# Mutations in an antibody Fv directed at an Arm DNA-binding domain-containing protein

The target is an Arm DNA-binding domain-containing protein from Pseudomonadota: MAVLTDTKARHIKPDDKPLPHGGITGLTLHPSSVKGRGKWVFRYVSPVTQKRRNAGLGTYPEVSIAEAARTARIMCKMASESIAVWHSNRS

The starting Fv, with VH and VL each numbered sequentially, is: VH: EVQLVQSGAEVKKPGSSVKVSCKASGYISLMYTIHWVRQAPGQGLEWIGYIRPYNGNTKYAQKFQGRVTLTSDKSTSTAYMELSSLRSEDTAVYYCARGDLFSPILDVWGQGTTVTVSS VL: DIQMTQSPSSLSASVGDRVTITCRASEHIYKDLSWYQQKPGKVPKLLIYDADDLEEGVPSRFSGSGSGTDFTLTISSLQPEDVATYYCQHGDLENPTFGQGTRLEIK

The predicted pose of the binder on its target:
Amino acid sequence: MAVLTDTKARHIKPDDKPLPHGGITGLTLHPSSVKGRGKWVFRYVSPVTQKRRNAGLGTYPEVSIAEAARTARIMCKMASESIAVWHSNRS
Amino acid sequence: EVQLVQSGAEVKKPGSSVKVSCKASGYISLMYTIHWVRQAPGQGLEWIGYIRPYNGNTKYAQKFQGRVTLTSDKSTSTAYMELSSLRSEDTAVYYCARGDLFSPILDVWGQGTTVTVSS
Amino acid sequence: DIQMTQSPSSLSASVGDRVTITCRASEHIYKDLSWYQQKPGKVPKLLIYDADDLEEGVPSRFSGSGSGTDFTLTISSLQPEDVATYYCQHGDLENPTFGQGTRLEIK
């Protein structure tokens, strides 16, 4: 499982499959209509509704691989902590 | 049952401020977002901003930056929208709505609060 | 900021007709799009999220499609209770803007 590189990301084409980040579950780069550009999408299970949701994290290359990963790591932690906090705050 | 209940109608003079409340009930998580959306008579929906009650983080639409303040009180499960320097163009129904943690999917709406700004 | 443009602005159709409403995003938004219904005198109601996921409790005659910049809400067989204004919304917390709305009437 290799982490997505700039070399691979900048060659993304409109007809390509989404490119998983590889280091963060749920984070993918989705192709746009323009070669070398894509939309960062983080798919998560909502602690609010228990439904699977998408969250957009901006556009590559304006949002770098590192920046998207940093944001996604924070989001993963928040989603996990919400579940734990919810259980402990029941009363 | 998940509900959002808003405060009552307001009549205000130009230049004043209004503060609308939105009380959440039936929720088992604090990790939702509360969005504020307004609708002027005969017009479409206009997004104002959101707040995360969990940590107080806010985001405002550029049009409202500097005039709107969103706050929340976790102990009462109540969110507040304060809009200042009111003008007649601010006459609208103001809604609060629940969004998801990271997605503005507005699946629960308050009943709306009519704010009328007239001289 | 991303602009959401709906088309048409209004339309009339007969009961039983297939109705199509479109929404165009000014930038590629993947599937981050929701559809709302607002009946006269009522609060808005979520119909569809993530472009094509039907909200629980919404009649199956409603469906959504699209990805990227062009999105469609379809009512497979129009019913009298579907008279409403329909809004699309960019489903991103950075700029969750609404389209201008499409008013649907029964002729």
């Amino acid at each position: 499982m290799a982490v997505l590189t700039d070399t691979k990301a900048r060659h993304i084409k409109p007809d390509d499959k989404p490119l998983p980040h590889g280091g963060i579950t749920g984070l993918t780069l989705h192709p746009s209509s323009v070669k070398g550009r894509g939309k960062w999408v983080f798919r998560y299970v909502s602690p609010v509704t228990q439904k699977r949701r998408n969250a957009g994290l901006g556009t590559y290359p304006e949002v770098s691989i590192a920046e998207a990963a940093r944001t996604a790591r924070i989001m993963c932690k928040m989603a996990s902590e919400s579940i734990a906090v919810w259980h402990s705050n029941r009363s | 049952e998940v509900q959002l209940v808003q405060s009552g109608a307001e009549v205000k003079k130009p230049g004043s401020s209004v503060k609308v409340s939105c009380k959440a009930s039936g929720y088992i998580s604090l990790m939702y977002t509360i969005h504020w959306v307004r609708q002027a008579p005969g017009q479409g929906l206009e997004w104002i901003g959101y707040i995360r009650p969990y940590n107080g983080n806010t985001k405002y639409a550029q049009k409202f930056q500097g005039r709107v303040t969103l706050t929340s009180d976790k102990s009462t499960s109540t969110a507040y929208m304060e809009l200042s320097s009111l003008r007649s163009e601010d006459t609208a129904v103001y809604y609060c709505a629940r969004g998801d943690l990271f997605s503005p999917i507005l699946d629960v709406w308050g009943q709306g609060t009519t704010v009328t700004v007239s001289s | 900021d991303i602009q959401m443009t709906q088309s048409p602005s209004s339309l009339s159709a007969s009961v039983g007709d297939r109705v199509t409403i479109t929404c165009r995003a000014s930038e590629h938004i993947y599937k981050d799009l929701s559809w709302y219904q607002q009946k006269p005198g009522k609060v808005p109601k979520l119909l569809i999220y993530d472009a094509d996921d039907l909200e629980e409790g919404v009649p199956s005659r409603f469906s959504g499609s699209g990805s990227g910049t062009d999105f469609t809400l379809t009512i497979s067989s129009l019913q009298p209770e579907d008279v409403a204004t329909y809004y699309c919304q960019h489903g991103d917390l950075e700029n969750p803007t609404f389209g201008q709305g499409t008013r649907l009437e029964i002729k």

All structures and binding effects described here come from computation, and none has been measured.

## VL Y30G and D92Q

Set against the starting design, the mutant carrying VL Y30G and D92Q is predicted to bind worse. In CDR-L1, the ring of VL Y30 rests on target H30 and V41, and glycine has no side chain to replace it. In CDR-L3, neutral glutamine gives up the salt bridge from VL D92 to target K39 and only grazes target G56 and G58. Either loss could explain the decline, and the starting design remains the running best.

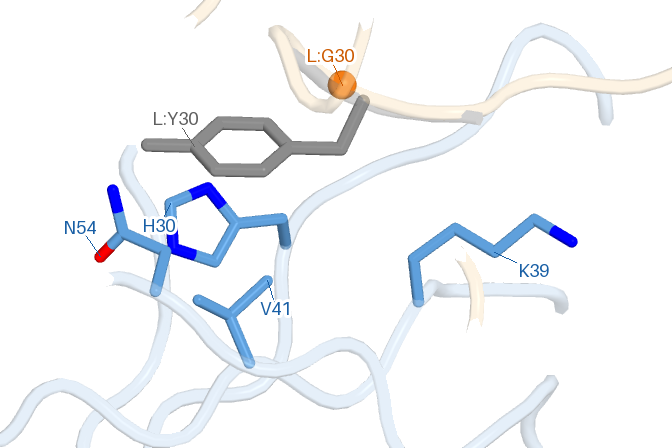
VL Y30G near target H30, K39 and V41, with the old side chain gray, the new one orange and target residues blue, as in all close-ups. Here and below, any dashes link polar atoms that lie close in one sampled model; a bond that most other predictions lack is treated as absent in the text.

## VH F102N with VL D50N

Once VH F102N and VL D50N are in the sequence, affinity is expected to be far lower. VH F102, in CDR-H3, nestles against target Y44, M75 and M78 while its backbone hydrogen-bonds to Y44, and VL D50 lies against target N54. The mutant cannot be placed reliably, so its contacts are unknown, but a small polar amide seems a poor match for an aromatic, methionine-rich patch.

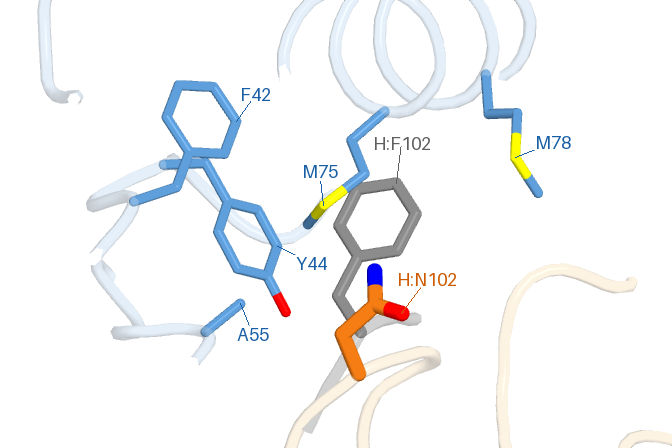
VH F102N, shown with target F42, Y44, M75 and M78.

## VH I28D, S103L and D107P with VL D50T

Evaluated together, VH I28D, S103L and D107P with VL D50T severely hurt predicted binding. Leucine cannot reproduce the hydrogen bonds from VH S103 to target Y44 and the backbone of target N54, and aspartate puts a charge where VH I28 meets target W86. Proline may also distort the base of CDR-H3, while threonine replaces a contact with target N54. No dependable pose emerges to distinguish these possibilities.

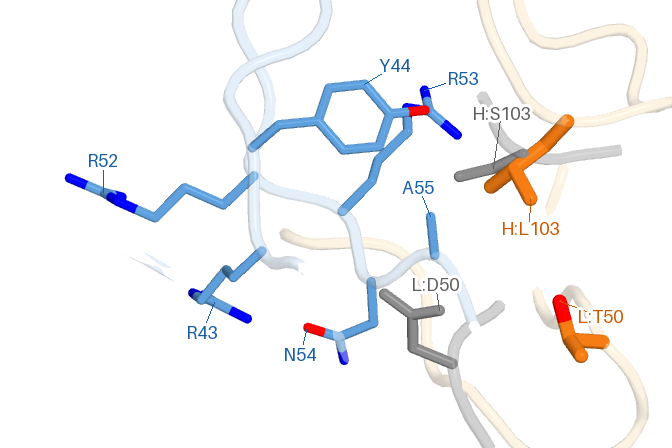
VH S103L and VL D50T, shown with target Y44, R53 and N54.

## VH I28T and S103N with VL D50N and G91N

The computed affinity conferred by VH I28T and S103N with VL D50N and G91N trails that of the running best. VH T28 loses hold of target W86, and VL N50 only brushes target R52 and N54. VH N103 keeps the hydrogen bond to the target N54 backbone, although here it lacks the one to Y44. VL position 91 has no lasting contact before or after. With several contacts eroding together, no single mutation can be blamed.

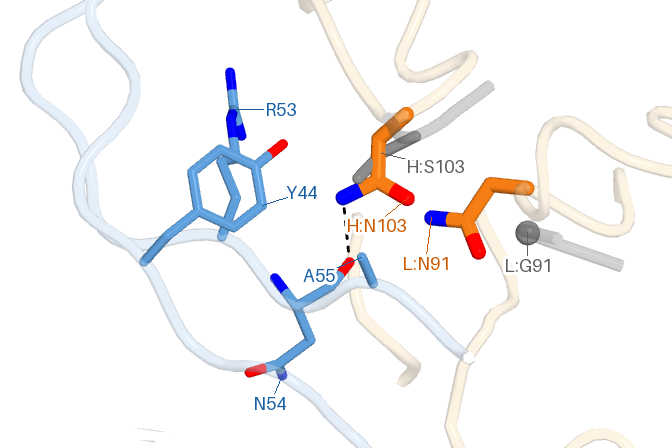
VH S103N and VL G91N, shown with target Y44, R53, N54 and A55.

## VH R52Y and F102Y with VL Y49F and D92N

Per the model, combining VH R52Y and F102Y with VL Y49F and D92N probably lowers affinity sharply. The mutations add a hydroxyl to the ring facing target Y44, M75 and M78 and remove the VL D92 charge that pairs with target K39. They also alter VL Y49, which leans on target R53, and VH R52, which skims target M78. The new pose is too uncertain to show which change matters.

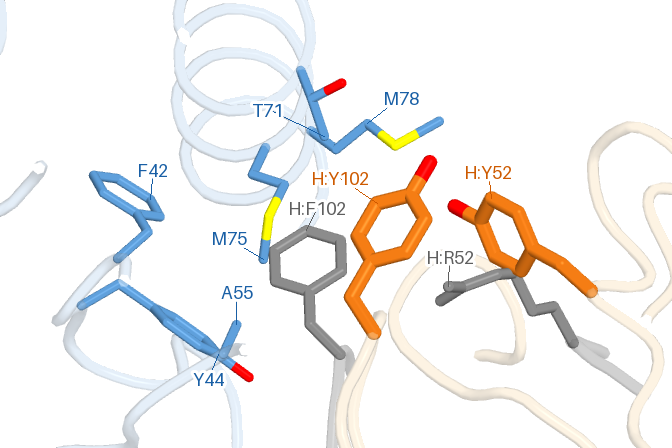
VH F102Y and R52Y, shown with target Y44, T71, M75 and M78.

## VL Y49F and E55G

Compared with the running best, VL Y49F with E55G comes out worse in the prediction. Phenylalanine still lies against target R53, but glycine abolishes the salt bridge between VL E55 and target K51. That loss is a plausible cause, although hydrogen bonds from VH D100 to target T49 and from VH S103 to target Y44 also disappear as VH D100 gains one to Y44.

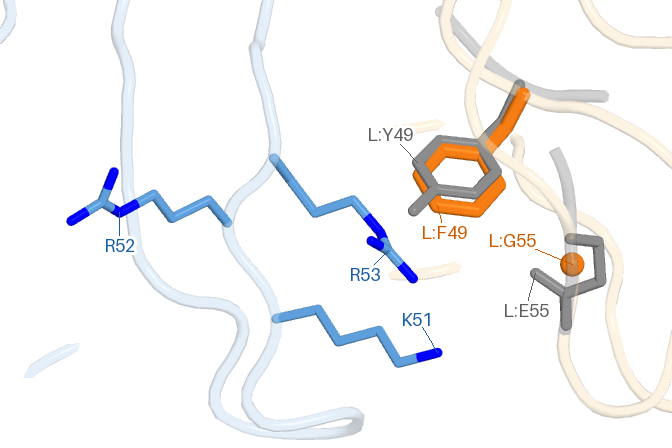
VL Y49F and E55G beside target K51, R52 and R53.

## VH R52K and F102Y with VL Y30V and D50G

With VH R52K and F102Y and VL Y30V and D50G in place, modelled affinity is lower. VH Y102 retains its contacts with target Y44 and M75 and hydrogen-bonds to the M75 backbone, but no longer rests on M78. VL V30 touches target H30 and K39 instead of H30 and V41, while VH K52 and VL G50 make no persistent contact. The added hydrogen bond apparently does not offset the packing lost across the set.

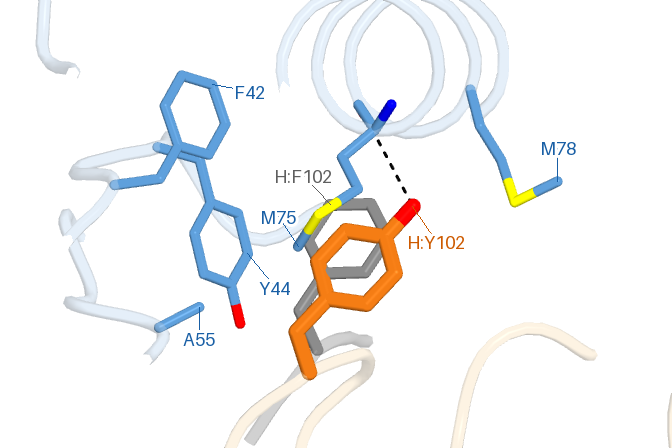
VH F102Y among target F42, Y44, M75 and M78.

## VH I28V and F102Q

When VH I28V and F102Q are evaluated, they greatly hurt computed binding. Valine shortens the side chain that meets target W86, and glutamine replaces the ring against target Y44, M75 and M78 with a flexible amide. No convincing bound arrangement is found. The resemblance to the mutant containing VH F102N points toward the missing ring, although neither mutant isolates it.

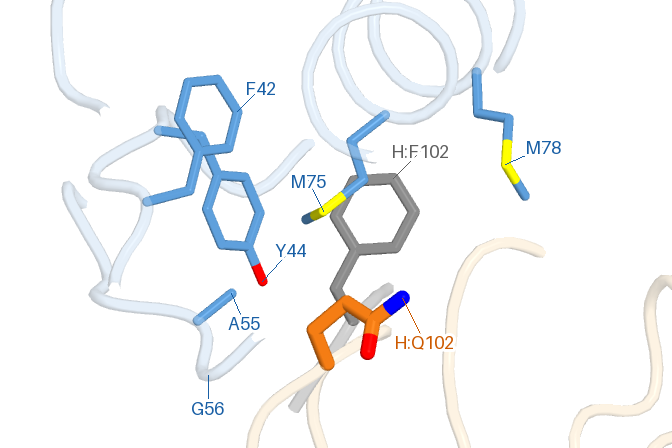
VH F102Q, shown with target Y44, A55, M75 and M78.

## VH R98I and F102Y

The affinity predicted for VH R98I with F102Y falls short of that of the running best. Isoleucine scarcely reaches target V48, against which the longer arginine lies, and VH Y102 keeps only target M75 of the phenylalanine's partners. The Fv shifts, and VH D100 exchanges its bonds to target T49 and R53 for contact with Y44. Retaining an aromatic ring thus seems insufficient to hold CDR-H3 in place in this combination.

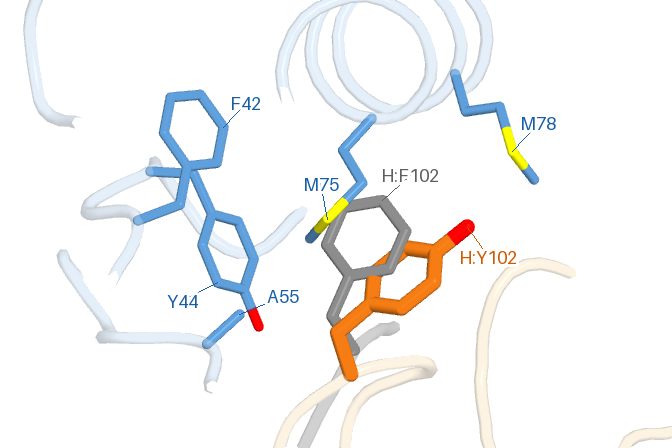
VH F102Y with target Y44, A55, M75 and M78 drawn.

## VH I105K with VL Y30E, D32S and D50S

According to the model, VH I105K with VL Y30E, D32S and D50S probably causes a large drop in affinity. Lysine brings a positive charge to a position that contacts target R53, which could be repulsive. The VL mutations remove the ring on target H30 and V41, the acid paired with K39 and the aspartate beside N54. Without a trustworthy pose, these explanations rest on the old contacts alone.

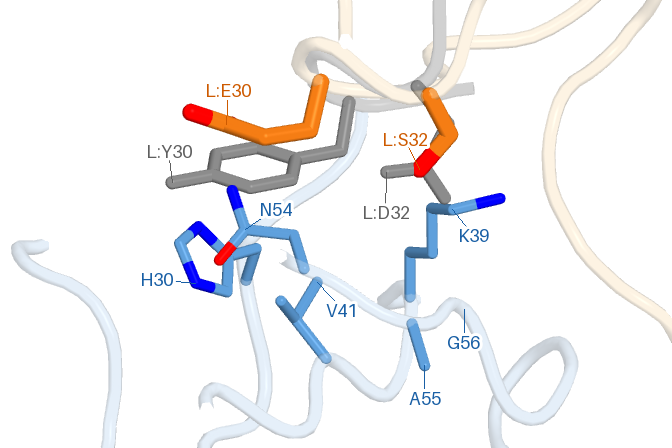
VL Y30E and D32S, shown with target H30, K39 and V41.

## VH L30N, Y32M and S103D with VL H28Y

Set against the running best, the mutant with VH L30N, Y32M and S103D and VL H28Y is predicted to bind better. Whereas VH L30 only grazes target W86, asparagine settles against target S82 and I83 and hydrogen-bonds to the I83 backbone through both its main chain and its side chain. An amide suits such exposed loop backbone. VL Y28 keeps target S32, reaches K39 and hydrogen-bonds to the P31 backbone.

VH M32 preserves the contact with target V48, while VH D103 keeps the bond to target Y44 but loses that to N54. The new loop contacts may account for the gain, but none is tested alone. All four mutations carry forward as the running best.

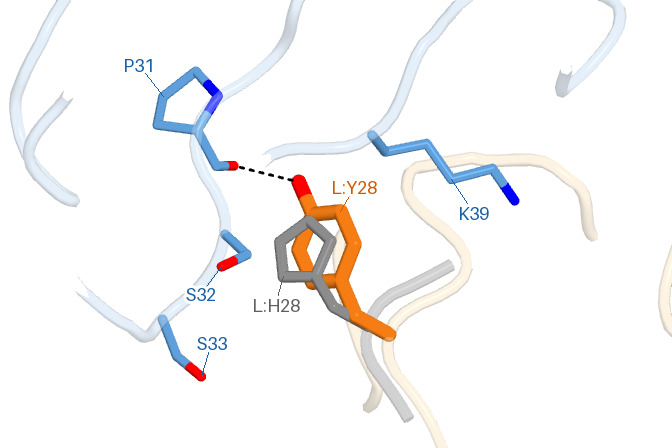
VL H28Y beside target P31, S32, S33 and K39.

## VH R98L, D100N, F102D and D103G

Once VH R98L, D100N, F102D and D103G are introduced, expected affinity is much lower. VH D100 hydrogen-bonds to target S46 and T49 and forms a salt bridge with R53, whereas asparagine merely brushes R53. VH D102 takes up a salt bridge to that arginine but leaves target M75 and M78, and VH L98 and G103 disengage. A relocated charge pair appears unable to make up for the surrounding packing and hydrogen bonds.

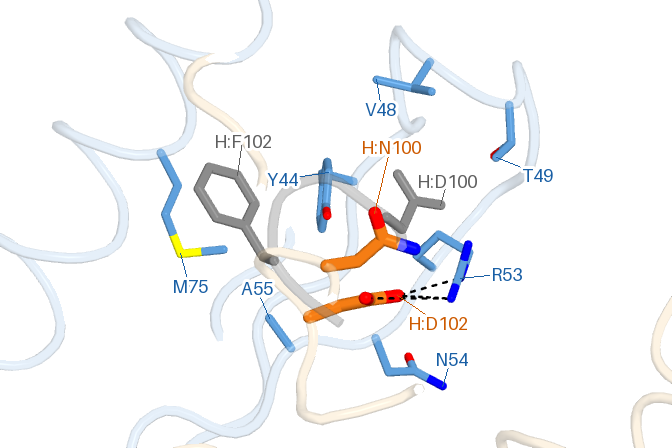
VH F102D and D100N near target Y44, T49, R53 and M75.

## VH L101H with VL D92Y

On evaluation, VH L101H with VL D92Y badly hurts modelled binding. VH L101 sits against target P47 and A79, a nonpolar surface that probably suits leucine better than the polar histidine ring. Tyrosine cannot maintain the salt bridge from VL D92 to target K39. The mutant's placement is unresolved, so either mutation or both may be responsible.

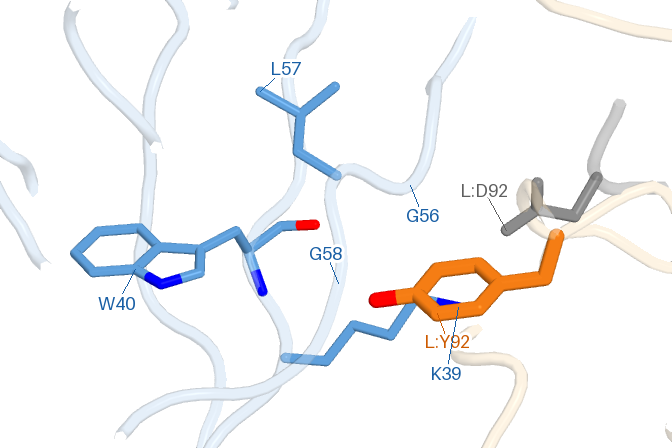
VL D92Y near target K39, W40 and G56, with the mutant laid onto the earlier design's pose.

## VH G26T and Y27R

The predicted affinity conferred by VH G26T and Y27R is below that of the running best. VH G26 makes a main-chain hydrogen bond with target H87, which threonine loses, perhaps because it allows fewer backbone conformations. VH Y27 lies against target A84 and W86, whereas arginine contacts target N89 instead. VH N30 also stops packing against target I83, suggesting a looser fit of CDR-H1 along this loop.

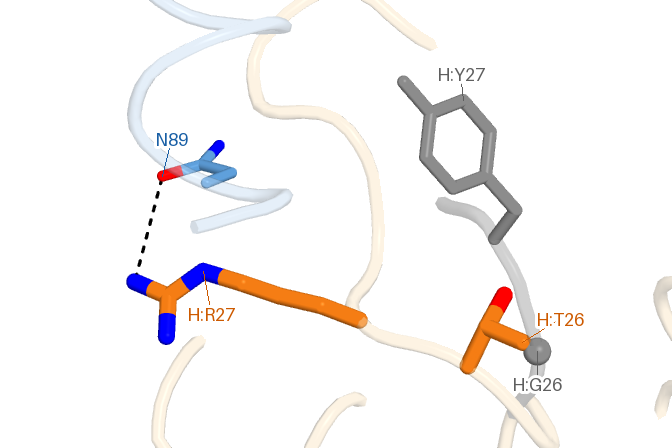
VH Y27R and G26T near target N89, with the old binder laid onto the new pose.

## VH Y54K, D100S and D103T with VL D50S

The model indicates that VH Y54K, D100S and D103T with VL D50S probably reduce affinity greatly. The replaced VH residues hydrogen-bond to target E81, S46, T49 and Y44, and VH D100 also pairs with target R53, while VL D50 makes only marginal contact. Removing three acids near the basic stretch of target K51 to R53 is a plausible cost, but there is no reliable pose to confirm it.

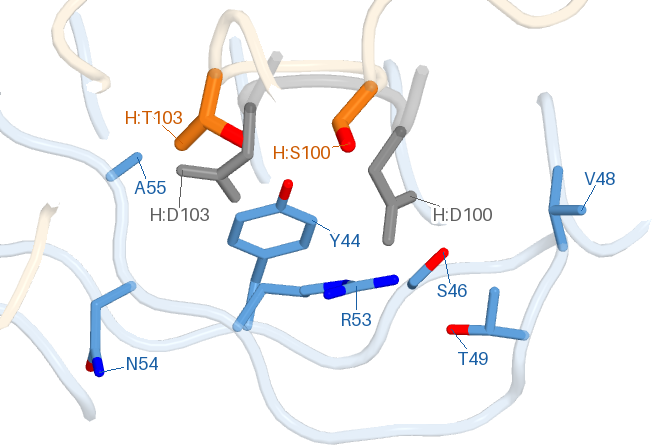
VH D100S and D103T, shown with target Y44, S46, T49 and R53.

## VH D103N with VL Y28H

Relative to the running best, VH D103N with VL Y28H is computed to bind better. VH N103 keeps the hydrogen bond to target Y44 and restores the one to the N54 backbone, plausibly because an amide can donate a hydrogen bond where a carboxylate cannot. VL position 28 returns to histidine, keeping target S32 but giving up P31 and K39, and VH N30 loses its packing against target I83. The contacts make VH D103N the likelier contributor, although it is not isolated. Both mutations carry forward.

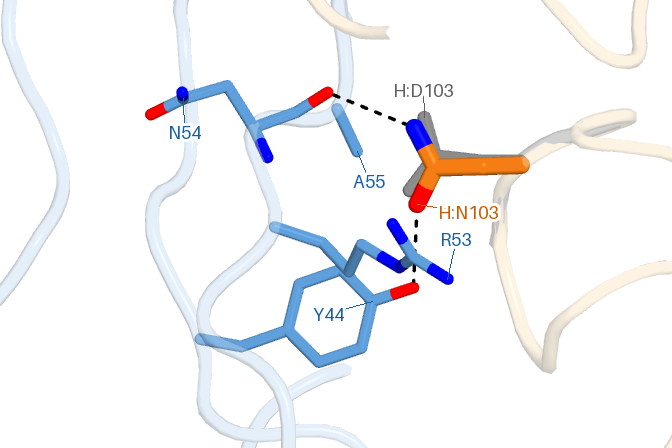
VH D103N beside target Y44, R53, N54 and A55.

## VH N30M, L101G, N103D and I105D

With VH N30M, L101G, N103D and I105D in the sequence, affinity is predicted to be far lower. Glycine forfeits the packing of VH L101 against target P47, M78 and A79, and VH D103 again lacks the bond to the target N54 backbone. VH M30 engages target I83 and V85, and VH D105 adds a salt bridge to target R53. These additions seem to be outweighed by the losses in CDR-H3.

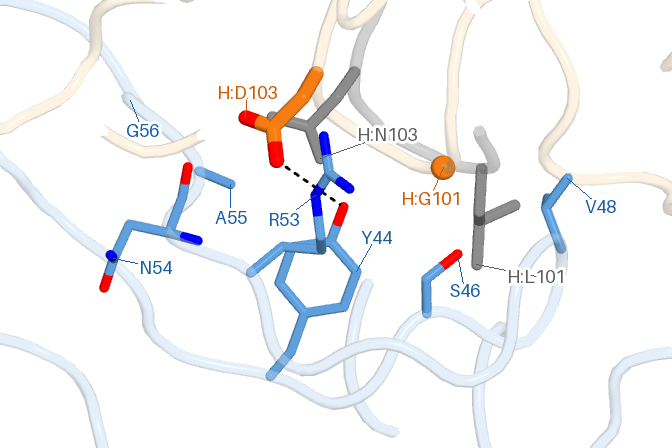
VH N103D and L101G near target Y44, S46, V48 and N54.

## VH Y27Q and I28F

Evaluated as a pair, VH Y27Q and I28F strongly hurt predicted binding. In the running best, VH Y27 no longer has a stable target contact, and glutamine makes none either. VH I28 rests on target W86, but phenylalanine does not, possibly because its larger ring fits poorly. The pose shifts, separating VH S29 and M32 from target V48 and breaking the bond from VH D100 to target T49. Neither mutation is kept.

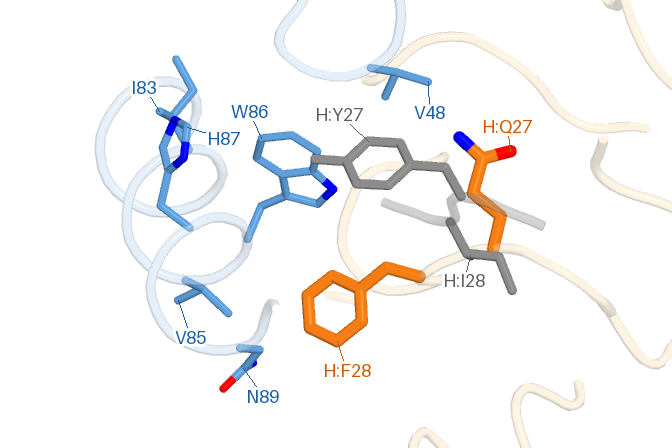
VH I28F and Y27Q, shown with target V48, I83, W86 and H87.

## The design carrying VH L30N, Y32M and S103N

The best design overall differs from the start by VH L30N, Y32M and S103N, with VL back at its original sequence. It is predicted to bind far better than the starting Fv, and its interface is modelled with moderate confidence.

Its sequence is: VH: EVQLVQSGAEVKKPGSSVKVSCKASGYISNMMTIHWVRQAPGQGLEWIGYIRPYNGNTKYAQKFQGRVTLTSDKSTSTAYMELSSLRSEDTAVYYCARGDLFNPILDVWGQGTTVTVSS VL: DIQMTQSPSSLSASVGDRVTITCRASEHIYKDLSWYQQKPGKVPKLLIYDADDLEEGVPSRFSGSGSGTDFTLTISSLQPEDVATYYCQHGDLENPTFGQGTRLEIK

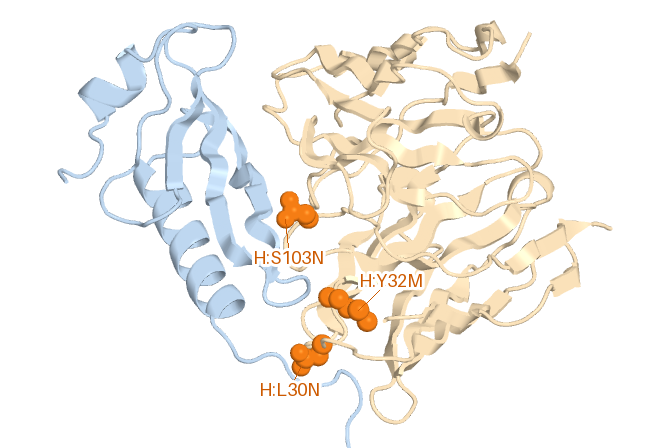
The whole final complex, with the target pale blue, the binder pale orange and side chains that differ from the start as orange spheres.

## What the predictions favor

The predictions favor a CDR-H3 that combines nonpolar packing with well-placed polar groups. VH L101 and F102 cover target Y44, P47, M75, M78 and A79, while VH D100 supplies an acid for target S46, T49 and R53. Every mutant altering one of these three fares worse, even with tyrosine at VH 102, although other mutations are always present. At VH 103, the preferred side chain appears to be small and polar, able to bond to both target Y44 and the N54 backbone, though asparagine does not rescue every combination.

In CDR-H1, the favored arrangement has VH I28 against target W86, VH M32 against V48 and W86, and VH N30 making a main-chain hydrogen bond with target A84. VL contributes the ring of Y30 on target H30 and the acids D32 and E55 opposite target K39 and K51. The models argue against shrinking the nonpolar residues of CDR-H3 or making them polar, replacing VH I28, stripping the acids paired with the target's basic residues, and sacrificing established packing for a new salt bridge.